# Nanobody substitutions against a STAS domain-containing protein

The target is a STAS domain-containing protein.

Target sequence: MGAAPGETNLPRAKIERQDTRTYGVHGAMTFDSVTDLWRQSMDMFSGETVLQIDLAQVTHTDSAGLALLVEWMREASRQGARIDFLHLPAQMLALAEAANFEQALAGKRGLATS

Starting nanobody: QVKLEESGGGLVQAGGSLRLSCAASGSISSISHMGWFRQAPGKEREFVADINTGGGKTYYADSVKGRFTIYRDNYKNTVYLQMNSLKPEDTAVYYCNAWDGELLIGYWGQGTQVTVSS

A model of the two together, with the target as the first chain:
Amino acid sequence: MGAAPGETNLPRAKIERQDTRTYGVHGAMTFDSVTDLWRQSMDMFSGETVLQIDLAQVTHTDSAGLALLVEWMREASRQGARIDFLHLPAQMLALAEAANFEQALAGKRGLATS
Amino acid sequence: QVKLEESGGGLVQAGGSLRLSCAASGSISSISHMGWFRQAPGKEREFVADINTGGGKTYYADSVKGRFTIYRDNYKNTVYLQMNSLKPEDTAVYYCNAWDGELLIGYWGQGTQVTVSS
């Protein structure tokens, strides 16, 4: 269950539309916030094509945050779209590597050159 | 499993053109998108262009719109990236990517170097 309003005294995690195909995520992507973030994301899949989700303003994350990315990818695929995640936080990339999930995260730091 | 083989990279002068090719083989029936990403040294891999395999709809990063064209040869399961009016900032390793929308798996090629000299 995500955090109830007011429990953390921190700004609420949010999704902002930056343009027609790009959305920015702000704040924590964690067990306490992912249900609310999912609710906020319901309209982001109404179009087709490649959606860009910018994670530069994500402050911290956990395995629930990674699960949310998976759920977004599943919903995009159901709609005939795909997602390009921008500025994936290092913590999220590490979680994806540990879960052997890197192949789903298109556009992320490449492992072939480093 | 899916195998991607890129070709067509090389050294070219600014203003010139190159065409990249990516041939897909293996279990490709559920591949829903194919496209190109690129990575310059010390930078994050970035999206370049994508084509939907079902309807052929294409999408481009703003930095390449009007200069690059992605298209597909259905007979050979091959995707091409025609790159015109090349700039030094287009210098990167270009990676082919194929997305399986049913399995949620992205497949990557080994990359082909594109170097644009001034």

Every structure and effect described here is computed, not measured.

## N97Y

The starting nanobody is the first template, the design against which a variant is compared. N97Y replaces a CDR3 asparagine that hydrogen-bonds to target Arg82. The modelled interaction gets weaker. The variant cannot be placed reliably, perhaps because tyrosine is too bulky for this polar site.

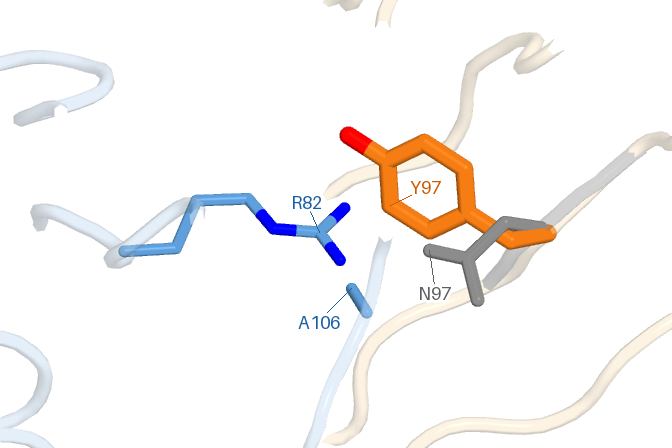
N97Y laid onto the template's pose near target Arg82 and Ala106, with the old side chain gray, the new one orange and target residues blue. Dashes in these pictures mark polar contacts in a single prediction; the text follows the consensus of the predictions, so the two can differ.

## L104V

In CDR3, Leu104 rests against the target's helical residues Met73 and Arg74. L104V is disfavored by the calculation. No dependable binding geometry emerges; the shorter valine may fall short of the helix.

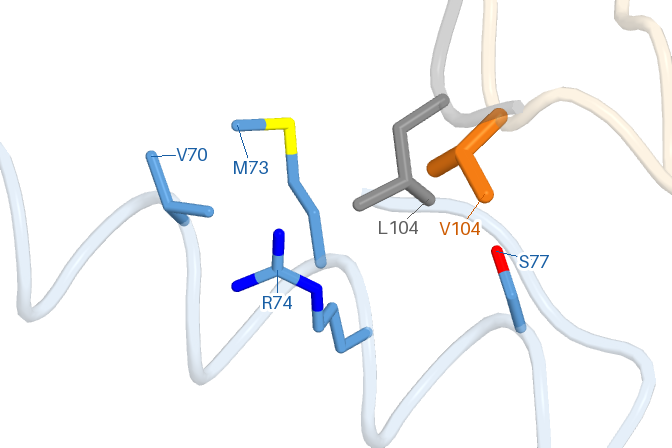
L104V laid onto the template's pose beside target Met73 and Arg74.

## Y59H and W99L

Y59H changes a CDR2 residue touching target Arg21 and Val50. W99L replaces a CDR3 tryptophan that contacts target Met73, Arg82 and Ala104 and hydrogen-bonds to Ser77. The predicted effect is negative, and the binder's placement is uncertain. Losing the broad indole surface is a plausible cause, but neither substitution is tested alone.

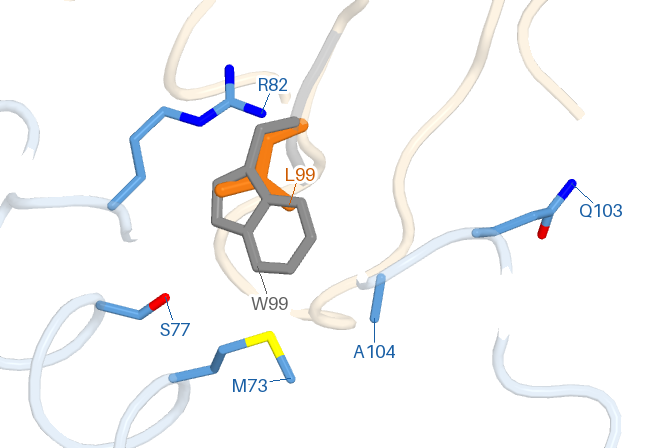
W99L laid onto the template's pose among target Met73, Ser77 and Arg82.

## L104M

L104M puts methionine where the binder's leucine meets target Met73 and Arg74. This weakens the modelled interaction and leaves no trustworthy pose. Since valine and methionine are both hydrophobic, leucine's particular shape may matter.

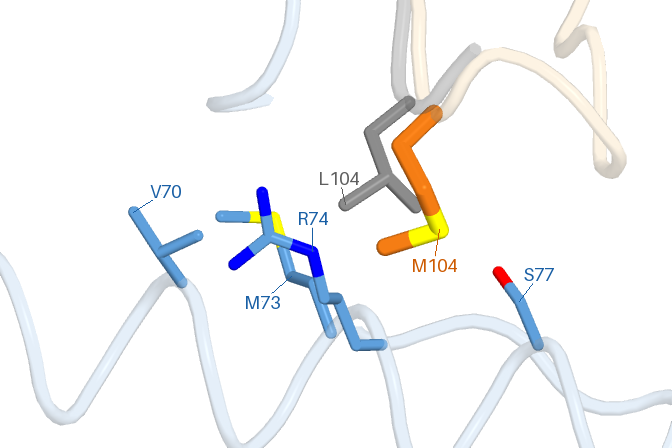
L104M laid onto the template's pose beside target Met73 and Arg74.

## G101S

G101S adds a side chain to a CDR3 glycine whose backbone hydrogen-bonds to target Ser77. The calculation disfavors it, so the starting design remains the template. The variant's pose is unresolved, but the loop may need a backbone conformation that glycine adopts more easily.

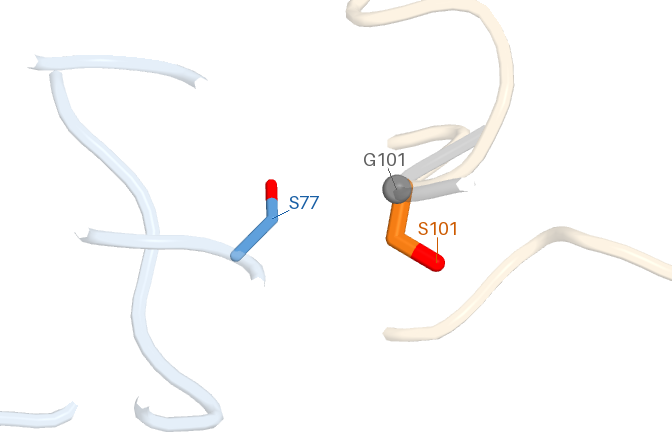
G101S beside target Ser77.

## H33S and G106N

H33S replaces a CDR1 histidine lying against target Ala81 and Arg82. G106N changes a CDR3 glycine that shares a backbone hydrogen bond with target Gln103. The modelled interaction gets stronger, and this variant becomes the template.

Both new side chains hydrogen-bond to target Arg82. Binder Asn106 keeps the Gln103 bond and adds one to the backbone of target Ala104. Elsewhere, the backbone of binder Tyr60 bonds to target Arg21, and binder Tyr95 meets target Leu111. An amide both donates and accepts hydrogen bonds, which may suit it to bridging arginine and backbone, though this pair alone cannot assign credit.

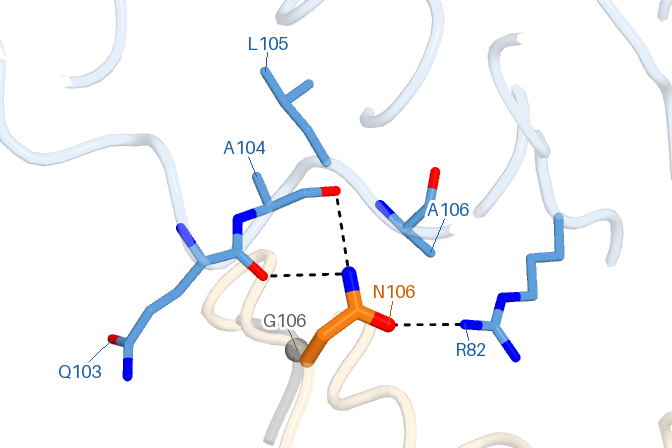
G106N with target Arg82, Gln103 and Ala104.

## N106G

N106G keeps binder Ser33 while reverting the residue bonded to target Arg82, Gln103 and Ala104. The predicted effect is strongly negative, with no reliable pose. This isolates the asparagine side chain as important, probably through its hydrogen bonds.

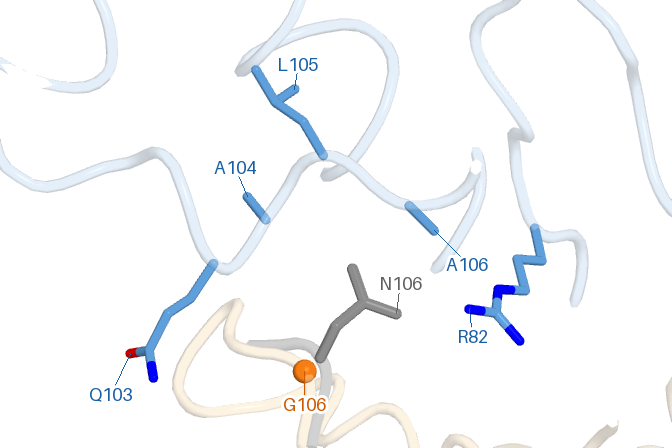
N106G laid onto the template's pose near target Arg82, Gln103 and Ala104.

## S33G and N106D

S33G removes a hydroxyl and N106D turns an amide into a carboxylate, at two binder positions that hydrogen-bond to target Arg82. The modelled interaction becomes far weaker, and its geometry is uncertain. Aspartate might seem a good partner for arginine, but its side chain cannot donate a hydrogen bond to a backbone carbonyl. The lost serine could also contribute.

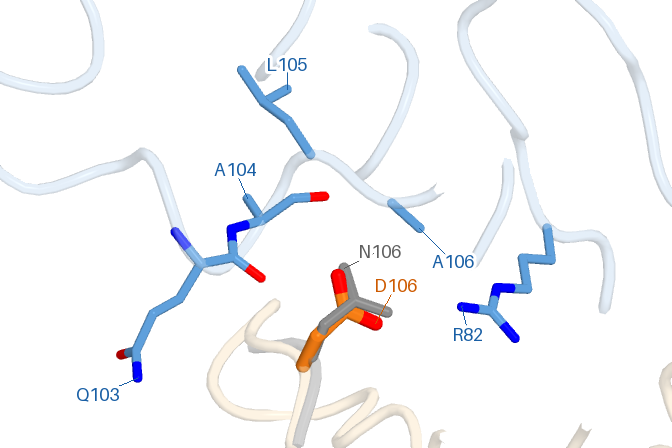
N106D laid onto the template's pose near target Arg82, Gln103 and Ala104.

## I105P and N106G with Ser33

I105P replaces a CDR3 isoleucine touching target Gln103, while N106G removes the amide beside target Arg82. The calculation heavily disfavors the pair and settles on no clear pose. Proline may distort the loop, but N106G alone already produces a large loss.

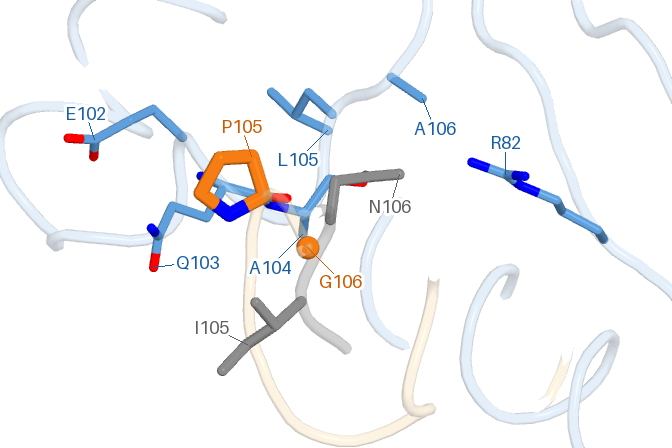
I105P and N106G laid onto the template's pose near target Arg82, Gln103 and Ala104.

## K57D

K57D reverses the charge of a CDR2 lysine that only grazes target Glu48. The predicted effect is negative. Binder Asp57 finds no lasting contact, although the backbone of binder Gly101 regains its bond to target Ser77. Repulsion from Glu48 is a possible explanation.

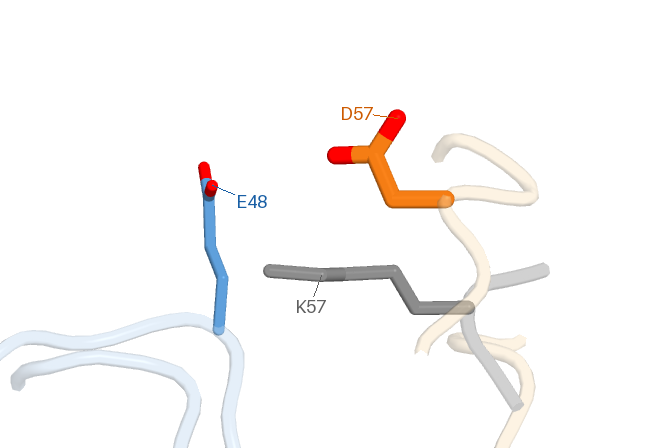
K57D beside target Glu48.

## S33H

S33H restores the CDR1 histidine in place of the serine bonded to target Arg82. The calculation favors this variant, making it the template.

The histidine again lies against target Ala81 and Arg82, and it hydrogen-bonds to the Gly80 backbone. Binder Gly101 bonds to target Ser77 and binder Trp108 meets target Lys108, while framework contacts with target Leu111 disappear. The ring probably fills this site better than serine. Only G106N now differs from the start, so the earlier gain is attributable to that substitution.

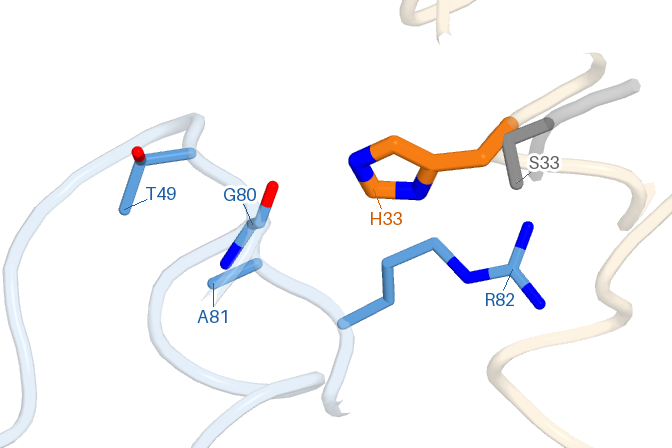
S33H with target Thr49, Gly80, Ala81 and Arg82.

## I105P and N106G with His33

I105P and N106G are now applied to the histidine-bearing template. Here binder Ile105 touches target Gln103, and binder Asn106 bonds to target Arg82, Gln103 and Ala104. Once more the modelled interaction is far weaker, without a dependable pose. Histidine apparently cannot compensate for disrupting this part of CDR3.

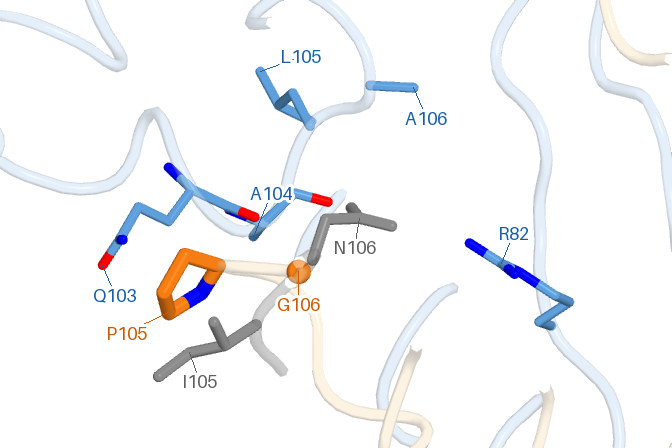
I105P and N106G laid onto the template's pose beside target Arg82, Gln103 and Ala104.

## Y59S

Y59S trades the CDR2 tyrosine resting on target Arg21 and Val50 for a small polar residue. The predicted effect is positive, and the substitution joins the template.

Binder Ser59 hydrogen-bonds to target Glu48 and Thr49, including the latter's backbone. Thr49 also gains contacts with binder His33 and Asp50, and binder Phe47 meets target Arg21, while binder Leu104 leaves target Met73. Removing the ring may let the target loop settle closer, within reach of serine's short hydroxyl. The earlier Y59H retained a ring and came with W99L, so it does not contradict this reading.

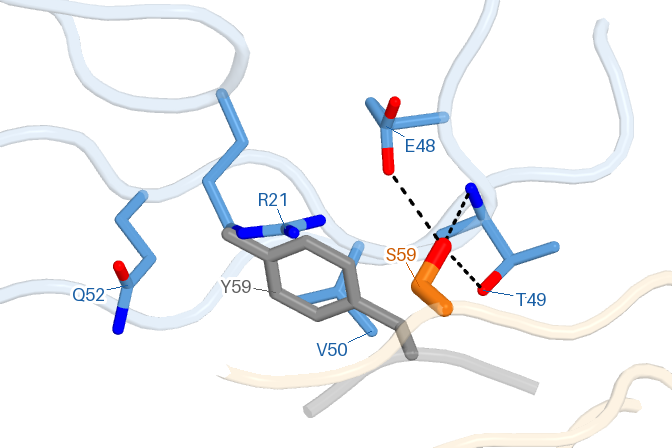
Y59S with target Arg21, Glu48, Thr49 and Val50.

## T58I and N97Q

T58I changes a CDR2 residue in marginal contact with target Thr49, and N97Q lengthens a CDR3 amide bonded to target Arg82. Together they are strongly disfavored by the calculation.

Both new residues keep those contacts, and binder Phe37 gains one with Arg82. However, binder His33 loses target Thr49, and binder Leu104 loses target Phe101. The longer amide might shift the interface, but the local contacts do not explain so large a loss, and neither substitution is isolated.

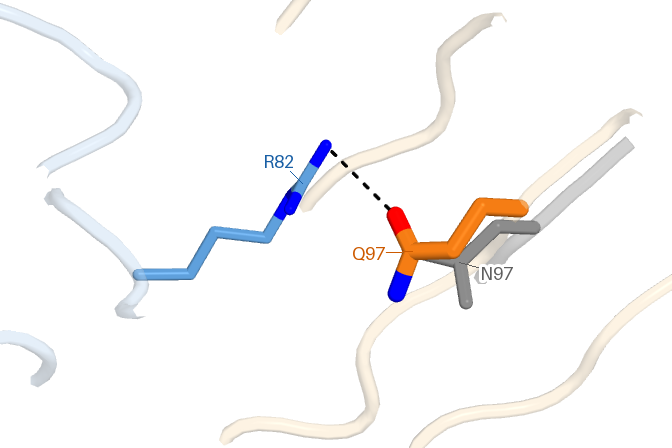
N97Q beside target Arg82.

## I105R

I105R puts a charged side chain where the binder's isoleucine leans on target Gln103. The modelled interaction is essentially unchanged, and the template keeps isoleucine. Arginine preserves the contact, possibly through its aliphatic stem. Binder Glu44 gains packing against target His87, while binder His33 loses its contacts with target Thr49.

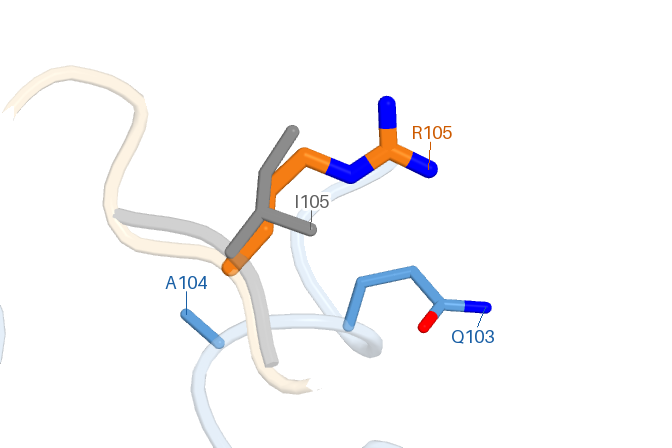
I105R with target Gln103 and Ala104.

## D50I and K57R

In CDR2, D50I replaces an aspartate that forms a salt bridge with target Arg82, bonds to Thr49 and touches Val50. K57R replaces a lysine that now bonds to the backbone of target Gly47 and rests on Thr49. A large negative effect is predicted, and the binder has no reliable placement. Losing the salt bridge seems the likelier cause, although the bulkier arginine may contribute.

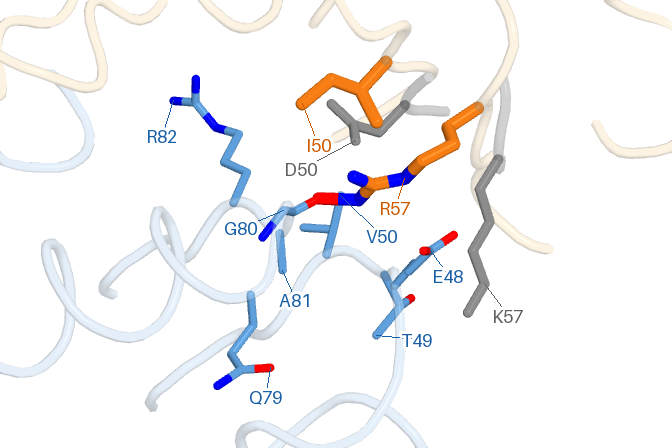
D50I and K57R laid onto the template's pose near target Thr49, Val50 and Arg82.

## The design with Y59S and G106N

The best design overall carries Y59S and G106N. Its modelled interaction is far stronger than that of the starting nanobody, and its interface is predicted with confidence.

Final sequence: QVKLEESGGGLVQAGGSLRLSCAASGSISSISHMGWFRQAPGKEREFVADINTGGGKTSYADSVKGRFTIYRDNYKNTVYLQMNSLKPEDTAVYYCNAWDGELLINYWGQGTQVTVSS

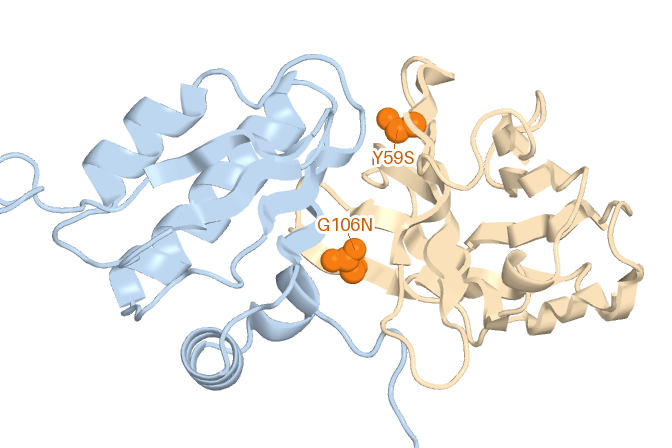
The whole final complex, with the target pale blue, the binder pale orange and the Y59S and G106N side chains as orange spheres.

## What the predictions favor

The predictions favor a binder that surrounds target Arg82 with complementary side chains: a carboxylate at position 50, short amides at 97 and 106, and the rings of His33 and Trp99. Binder Asn106 has the clearest support, linking that arginine to the helical backbone at target Gln103 and Ala104. The evidence for binder Asp50 and Trp99 rests on contacts and paired substitutions.

Against the target loop from Gly47 to Thr49, the calculation prefers a small hydroxyl at binder position 59 and lysine over aspartate at 57. Along the target helices, it favors binder Gly101 and Leu104, while position 105 accepts either isoleucine or arginine.

The predictions argue against removing the amide at binder position 106, enlarging residue 97, adding a serine side chain at 101, or treating valine and methionine as equivalents of leucine at 104.